# Designing a minibinder against a Streptomyces hydrolase-fold protein

The target is an alpha/beta hydrolase fold domain-containing protein from Streptomyces, possibly just one domain of it.

Target sequence: MMEATMSRQQRAKLDAMVRRPQPEGPRSVEELRAGFRAMMGEMIVPAGIRTRTATLGDRPAVLVEPAGTPQAGTILYFHGGSYVVGSPETAMSLTGNLVTRTGFRAFSLDYRLAPEYPFPAAIEDGLSAYRALLDSGEDPSVIAFAGDSAGGGLTVTTCLAARDAGLPMPPRSWLSPPDST

Starting binder: MEDLKIYFLYFNMLLKAQPGLPKKELKKKVKKILKKMRDFFGDDSPEVKELFDEVDDEIDEVYAGASSSETKEEIVDELSEAFAEILEDFFENA

The two are predicted to dock like this:
């Protein structure tokens, strides 16, 4: 890991990434988050799941489990919302459908959001959550990352961070609609 | 404007991710979601207001043109194609 030796150029690049297009309309971040929650609340959350609060690494998470017999496997889920809006709640329908289809349990991570916590906070949270799963004894061969939209991007960047940290990469990443770049 | 684009991205996803809804209930759900988005964005500009009017009208037109034999999946495809054209035109010219 070479994070302690970042050059001035690398730091400037990270600063530019933090300044990537942010919501700059007439609405506050709080209003955007509330509006997004209201829209996503219209998605049907599937029957046949159970949810409870959890902690994974340094962050809150929601554990989403099938109501029936679980399969061996664990999903680390990253919600969408352009790193600015969204939560495990807003992605519950997507996470729940993934859980019902696979039979795996999912930890939906409540990762830190911009602008309060700019890049690379979300990636740090993803890596910390993955370490916590491994440290709890989860078999890395049956861990999958999943996410929608920007959360799909977080699956990729968290995998890269895990590789750079010398951790096993999960064998699968699943991207939920919409656009999973 | 990026906010609006993100919301419509998820609107298209919501359209496709409604398994088990009959055609009539899908129309109601899609219109309800669109109304929530309109309440939030609709006064941003005359152009955004027109965008919501156009999307809303297109839902009605697709359903009015649908035969009784069309499946929900066929209607979803028609709406998705129509919305793609409307949104592409809007965001290309915005």
């Amino acid at each position: 890991m070479m994070e302690a030796t970042m050059s001035r150029q690398q730091r400037a690049k990270l600063d530019a990434m933090v300044r990537r297009p942010q919501p700059e309309g007439p609405r506050s971040v709080e209003e955007l988050r509330a509006g997004f929650r209201a829209m996503m609340g219209e998605m049907i959350v599937p029957a046949g799941i159970r949810t409870r609060t959890a902690t994974l690494g340094d962050r809150p998470a929601v554990l989403v489990e099938p109501a029936g017999t679980p399969q061996a496997g664990t999903i680390l889920y990253f919600h969408g919302g352009s790193y600015v809006v969204g939560s495990p709640e807003t992605a519950m329908s997507l996470t729940g459908n993934l859980v019902t289809r696979t039979g795996f349990r999912a930890f939906s991570l409540d990762y830190r959001l911009a602008p309060e916590y700019p890049f690379p906070a979300a990636i740090e949270d993803g890596l910390s959550a993955y370490r916590a799963l491994l440290d709890s004894g989860e078999d890395p061969s049956v861990i999958a990352f999943a996410g929608d939209s920007a959360g799909g991007g977080l699956t990729v960047t968290t995998c890269l961070a895990a590789r750079d940290a010398g951790l096993p990469m999960p064998p699968r990443s699943w991207l939920s609609p919409p656009d999973s770049t | 404007m990026e906010d609006l684009k993100i919301y419509f991205l998820y609107f298209n996803m919501l359209l496709k991710a409604q398994p088990g809804l009959p055609k009539k209930e899908l129309k109601k759900k899609v219109k309800k979601i669109l109304k929530k988005m309109r309440d939030f964005f609709g006064d941003d500009s005359p152009e955004v207001k027109e965008l919501f009017d156009e999307v809303d009208d297109e839902i009605d037109e697709v359903y009015a043109g649908a035969s009784s034999s069309e499946t929900k999946e066929e209607i979803v495809d028609e709406l998705s194609e129509a919305f793609a054209e409307i949104l592409e035109d809007f965001f290309e010219n915005a």

Nothing here was measured in a laboratory: the structures are computed, and each outcome is a prediction model's judgment of the interface.

## Round 1

Binder Leu14, in helix 1, rests against target Met39 and Met43. In the following binder loop, Ala17 grazes target Met43, and Gln18 grazes target Glu42, Met43 and Ile44. What follows from Leu14 to Tyr, Ala17 to Gly and Gln18 to Leu?

Result: The calculation strongly disfavors the set, and the starting design remains the incumbent. The variant cannot be placed reliably, so no contacts identify the cause.

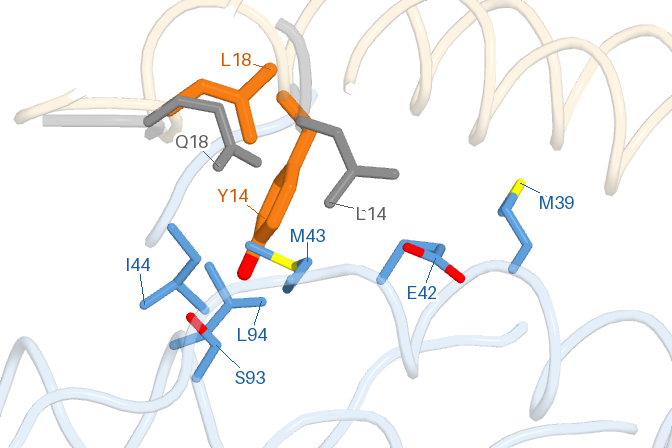
Leu14 to Tyr and Gln18 to Leu, overlaid on the earlier pose near target Met39, Glu42, Met43 and Ile44, with old side chains gray, new ones orange and target residues blue. Here and below, any dashes link polar atoms that lie close in one sampled model; the discussion ignores those that don't recur across predictions.

## Round 2

Binder Tyr10, in helix 1, contacts target Phe36, Met40, Gly80 and Ser149 and hydrogen-bonds to Asp148. Binder Phe40, in helix 2, touches target Arg27, Glu31, Leu32 and Gly35, and its backbone hydrogen-bonds to Arg27. How do Tyr10 to Trp and Phe40 to Tyr fare?

Result: The pair is predicted to be severely damaging and is dropped. No dependable pose emerges. Tryptophan lacks the hydroxyl suited to target Asp148 and may be too bulky, but neither replacement is isolated.

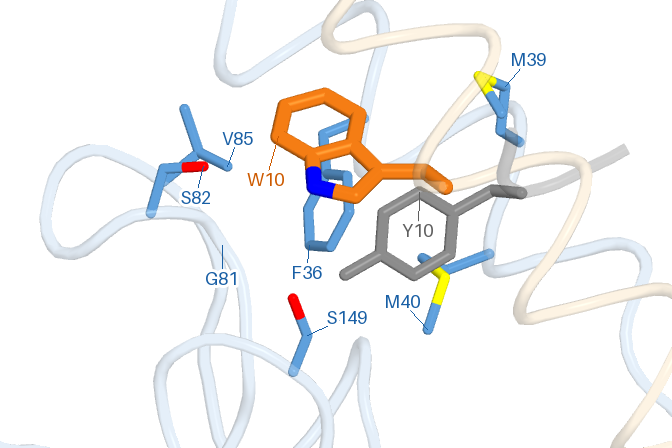
Tyr10 to Trp among target Phe36, Met39, Met40 and Ser149.

## Round 3

Binder Tyr7, in helix 1, lies against target Gly35, Phe36 and Met39 and hydrogen-bonds to the backbone of Leu32 and Phe36. Binder Lys32, in helix 2, forms a salt bridge with target Glu42. What do Tyr7 to Met and Lys32 to His do?

Result: This much poorer predicted binder is discarded. Its placement is uncertain. Losing a broad ring, a reliable positive charge or both could be responsible.

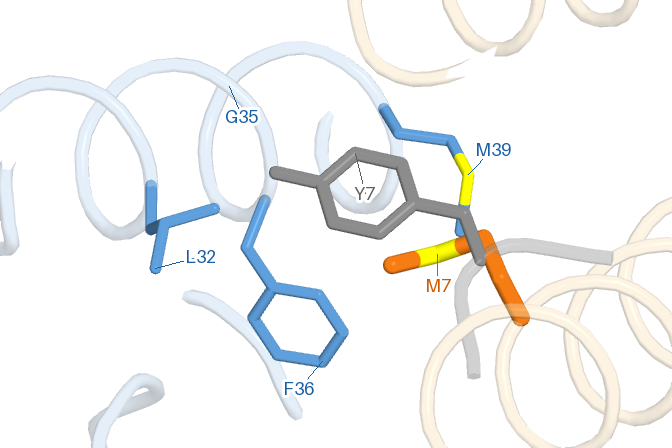
Tyr7 to Met beside target Leu32, Gly35, Phe36 and Met39.

## Round 4

Binder Met13, in helix 1, touches target Leu94, while binder Lys32 pairs with target Glu42. What comes of Met13 to Trp and Lys32 to Arg?

Result: The pair is predicted to be tolerated, without clear gain, so the incumbent stays. Trp13 adds target Met43, Pro177 and Pro178, and Arg32 preserves the salt bridge, but binder Leu21 loses target Ile44. Wider contact need not improve a design.

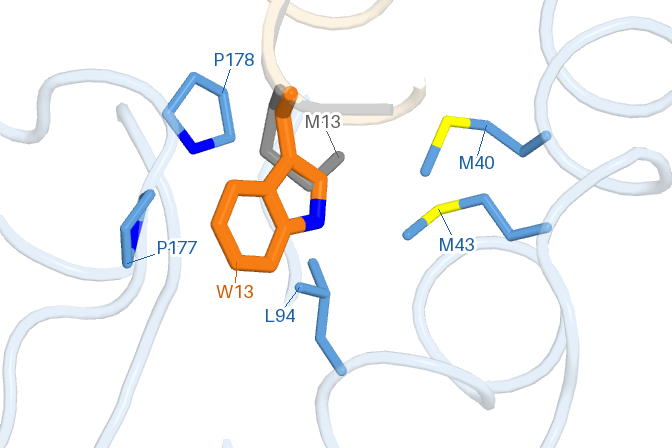
Met13 to Trp with target Met43, Leu94, Pro177 and Pro178.

## Round 5

Binder Leu14 meets target Met39 and Met43, whereas the binder's terminal Ala94 has no lasting target contact. How do Leu14 to Met and Ala94 to Gln compare with the incumbent?

Result: The variant outperforms it in silico, and both replacements are carried forward. Met14 keeps leucine's partners and adds target Met40. Its flexible, unbranched chain probably fits this methionine cluster better, although a contribution from Gln94 is not excluded.

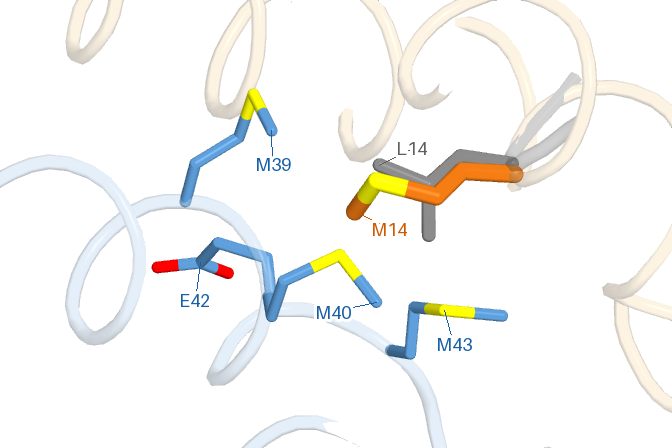
Leu14 to Met against target Met39, Met40, Glu42 and Met43.

## Round 6

Binder Lys16, in helix 1, has no regular target partner. In the binder loop, Gln18 brushes target Met43 and Ile44, and Pro19 brushes target Asn97 and Ser180. What about Lys16 to Leu, Gln18 to Arg and Pro19 to Tyr?

Result: The trio is computed to be highly unfavorable and is rejected. There is no trustworthy pose to interpret, though removing proline may loosen the loop.

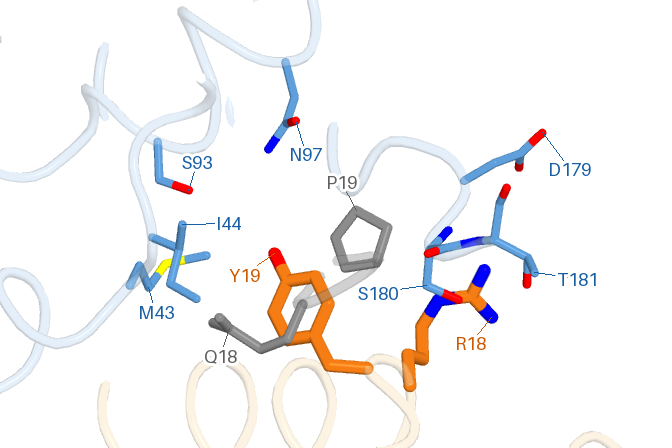
Gln18 to Arg and Pro19 to Tyr, overlaid on the earlier pose near target Met43, Ile44, Asn97 and Ser180.

## Round 7

Binder Lys36, in helix 2, forms a salt bridge with target Glu42. Binder Lys16 and Glu73, the latter in helix 4, make no consistent target contact. What is the effect of Lys16 to Arg, Lys36 to His and Glu73 to Leu?

Result: The variant underperforms in silico, and the incumbent stands. His36 touches target Ala38, Met39 and Glu42, and binder Gln18 gains a hydrogen bond to the target Ile44 backbone. However, the salt bridge becomes a hydrogen bond, so lost charge is one plausible cost among the three changes.

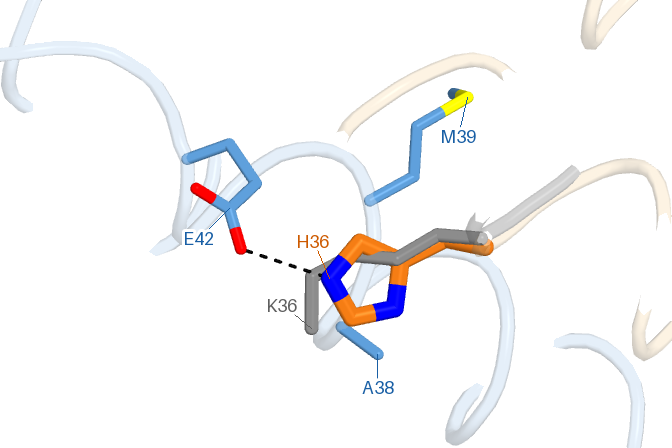
Lys36 to His near target Ala38, Met39 and Glu42.

## Round 8

Binder Met14 nestles against target Met39, Met40 and Met43, and binder Pro19 skims target Asn97 and Ser180. How does the design respond to Met14 to Phe and Pro19 to Phe?

Result: The pair is disfavored by the calculation and set aside. Phe19 contacts target Asn97 and binder Tyr10 gains packing with target Asp148, but Phe14 retains only target Met43. A rigid ring may fit the methionine cluster poorly, consistent with Tyr14 in round 1, though neither was tried alone.

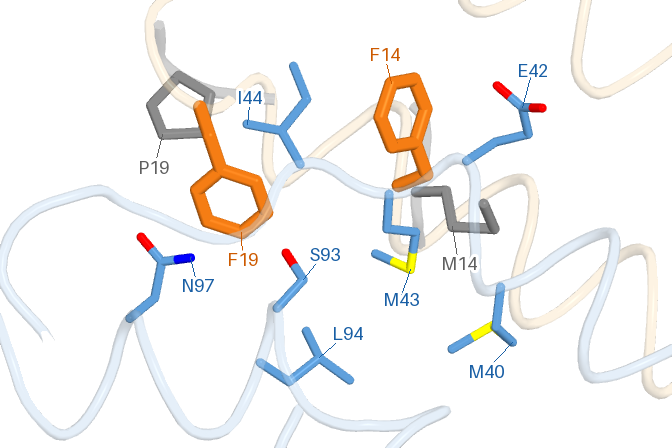
Met14 to Phe and Pro19 to Phe with target Met40, Met43 and Asn97.

## Round 9

Binder Tyr7 covers target Gly35, Phe36 and Met39 and hydrogen-bonds to the target backbone. What does Tyr7 to Trp do alone?

Result: The replacement is predicted to be advantageous and joins the incumbent. Trp7 keeps those three partners without the hydrogen bonds. Binder Leu9 and Tyr10 gain target Pro178, while Tyr10 loses target Gly80 and a hydrogen bond to the Gly81 backbone, and binder Asp3 loses target Leu32. A broad ring over the space left by target Gly35 seems more valuable than the hydroxyl.

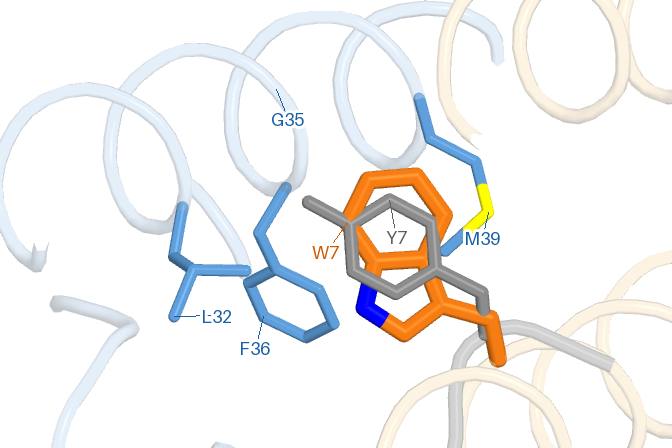
Tyr7 to Trp beside target Leu32, Gly35, Phe36 and Met39.

## Round 10

Binder Lys29, in helix 2, lies against target Glu42, pairing with its charge and hydrogen-bonding to its backbone. Binder Met1 has no persistent target contact. How do Met1 to Leu and Lys29 to Tyr perform?

Result: They give a poorer predicted binder and are not kept. Tyr29 touches target Ile44 instead of Glu42, probably an inadequate exchange for lysine's polar interactions.

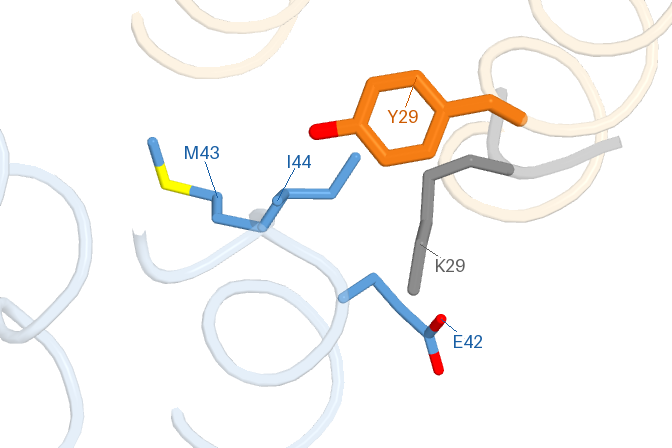
Lys29 to Tyr near target Glu42, Met43 and Ile44.

## Round 11

Binder Asp3, in helix 1, now only grazes target Leu32, and binder Phe41, in helix 2, leans on target Arg27. What happens with Asp3 to Glu and Phe41 to Met?

Result: The variant underperforms badly in silico and is dropped. The model finds no convincing placement. A flat ring may suit target Arg27 better than methionine does, but Glu3 could also be responsible.

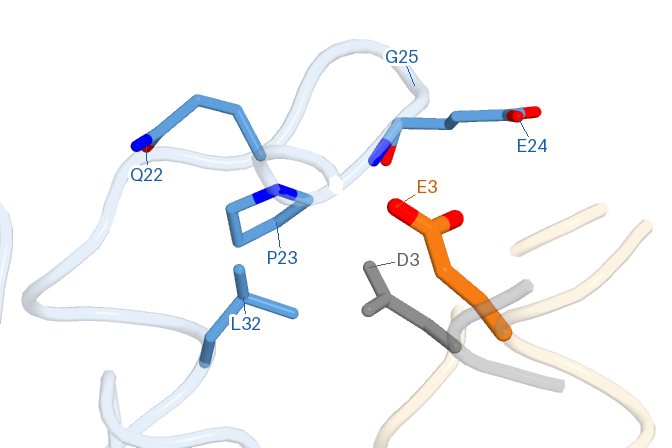
Asp3 to Glu, overlaid on the earlier pose near target Gln22, Glu24 and Leu32.

## Round 12

Binder Met37, in helix 2, touches target Met39. Binder loop residues Asp43 and Asn93 lack stable target contacts. What follows from Met37 to Leu, Asp43 to Phe and Asn93 to Ser?

Result: The combination is computed to be very unfavorable, leaving the incumbent in place. Leu37 still meets target Met39 and the other two gain no partner, so the contacts do not explain the decline.

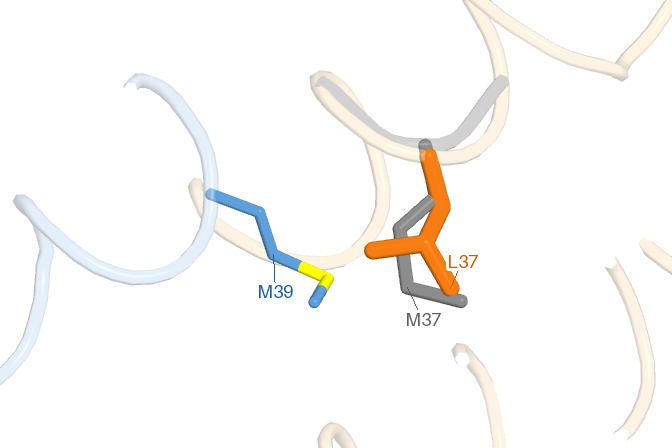
Met37 to Leu beside target Met39, with the old binder overlaid on the new pose.

## Round 13

Binder Asn93, near the chain's end, has no regular target partner. What does Asn93 to Ser do by itself?

Result: It is computed to be about neutral and is not adopted. Ser93 also lacks a partner, and round 12's decline probably involves the other replacements.

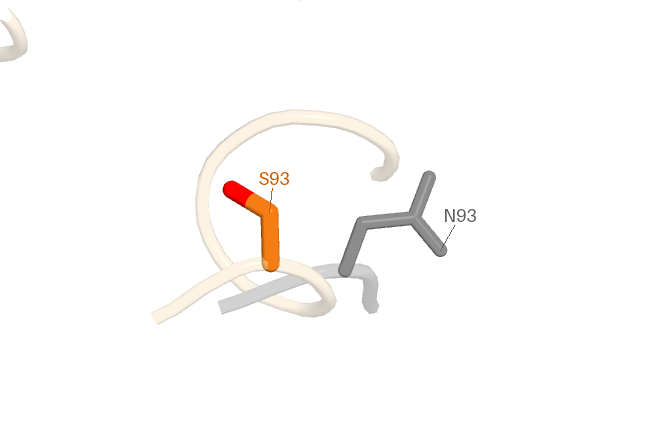
Asn93 to Ser, with no target residue near enough to draw.

## Round 14

In binder helix 2, Lys32 pairs with target Glu42, Met37 touches target Met39, and Phe40 spans target Arg27, Glu31, Leu32 and Gly35. How do Lys32 to Arg, Met37 to Leu and Phe40 to Thr fare?

Result: The set is favored by the calculation, and all three enter the incumbent. Arg32 and Leu37 keep their predecessors' contacts, while Thr40 retains only its backbone hydrogen bond to target Arg27. Binder Trp7, Tyr10 and Met14 gain target Leu32, Met39 and Glu42, respectively. Binder Lys29 loses its salt bridge, and binder Leu21 loses target Ile44.

The smaller Thr40 may let helix 1 settle against the target, but no replacement can take sole credit. Since Leu37 is acceptable here, suspicion for round 12 shifts toward Asp43 to Phe.

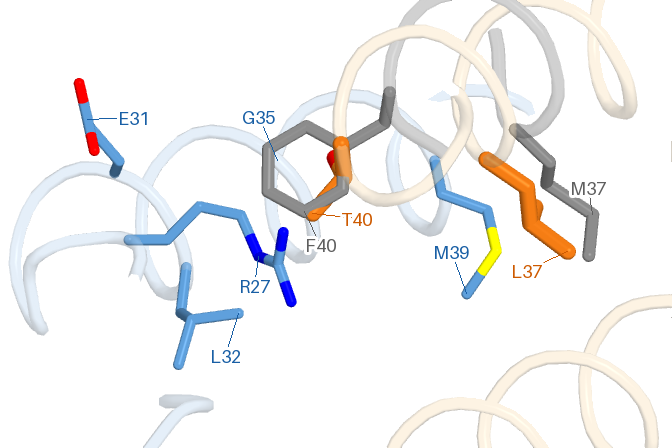
Phe40 to Thr and Met37 to Leu with target Arg27, Glu31, Leu32, Gly35 and Met39.

## Round 15

Binder Ile33, in helix 2, sits against target Glu42. What is the effect of Ile33 to Val?

Result: It is predicted to be very damaging, so Ile33 stays. Val33 still touches target Glu42, but binder Met14 loses target Met39 and Met40, and binder Thr40 loses its hydrogen bond to target Arg27. Isoleucine's extra carbon may brace the surrounding interface.

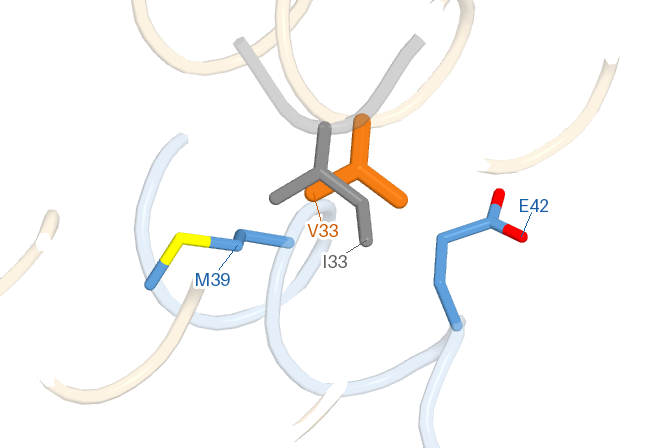
Ile33 to Val beside target Met39 and Glu42.

## Round 16

Binder Ile33 contacts target Glu42, whereas binder Asp89, in helix 4, has no lasting target contact. What if Ile33 to Val comes with Asp89 to Ala?

Result: This too is a far poorer predicted binder and is discarded. Val33 keeps its contact, but binder Met14 again loses target Met39 and Met40, and binder Arg32 loses packing against target Glu42. The repetition supports a bracing role for Ile33.

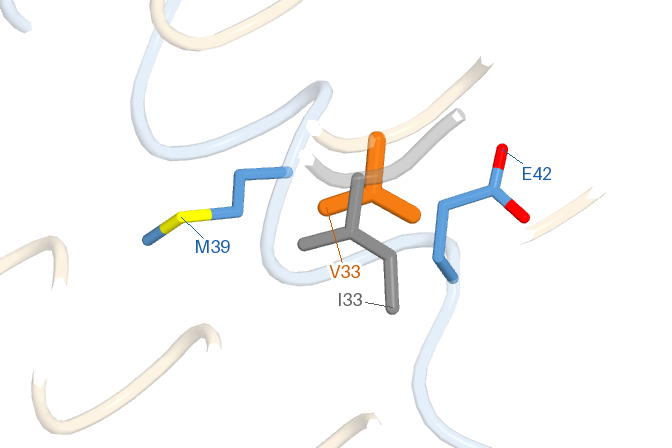
Ile33 to Val in this variant, with target Met39 and Glu42.

## Round 17

Binder Glu47, in helix 3, makes no consistent contact with the target. How does Glu47 to Val compare?

Result: The calculation strongly disfavors it, and the incumbent is retained. Val47 gains no partner, yet the binder moves: its Met13 loses target Pro178 and its Met14 loses target Glu42. Valine is a poorer helix former and may act through the fold, though the contacts do not establish the cause.

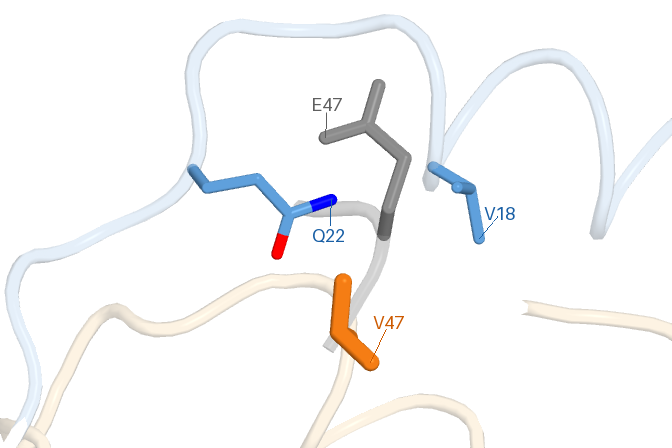
Glu47 to Val with target Val18 and Gln22, the old binder overlaid on the new pose.

## What this target wants

The overall best design comes from round 14 and is a far better predicted binder than the start, with a confidently modelled interface. It carries Tyr7 to Trp, Leu14 to Met, Lys32 to Arg, Met37 to Leu, Phe40 to Thr and Ala94 to Gln.

Final binder: MEDLKIWFLYFNMMLKAQPGLPKKELKKKVKRILKKLRDTFGDDSPEVKELFDEVDDEIDEVYAGASSSETKEEIVDELSEAFAEILEDFFENQ

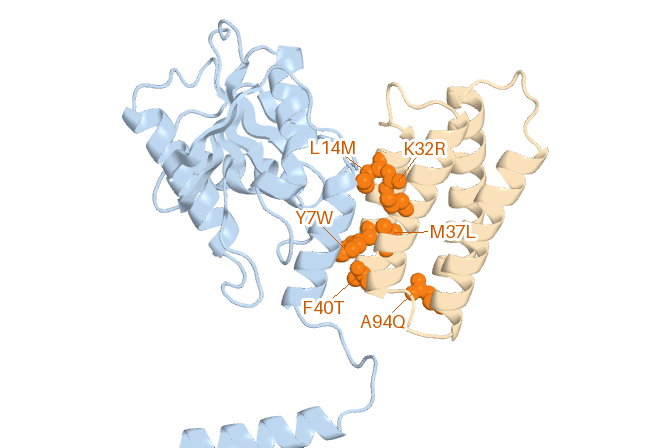
The final complex, with the target pale blue, the binder pale orange and side chains that differ from the start as orange spheres.

The predictions favor a largely hydrophobic face on binder helix 1. Position 7 suits a broad aromatic over target Leu32, Gly35, Phe36 and Met39. Position 10 suits tyrosine, which combines packing with a hydrogen bond to target Asp148, and position 14 suits flexible methionine among target Met39, Met40 and Met43. Binder Leu9 and Met13 extend this face to target Pro178.

On helix 2, they favor long, positive side chains at 29, 32 and 36 around target Glu42, isoleucine at 33, and leucine or methionine at 37. Position 40 can be small, since its backbone holds target Arg27 alongside binder Phe41 and the salt-bridging Asp44.

The clearest replacements to avoid are valine at binder 33 or 47, each strongly disfavored alone. Combined replacements also argue, less certainly, against rings at 14 or 43, tryptophan at 10, and removing Pro19, the rings at 7 and 41, or the positive charges facing target Glu42.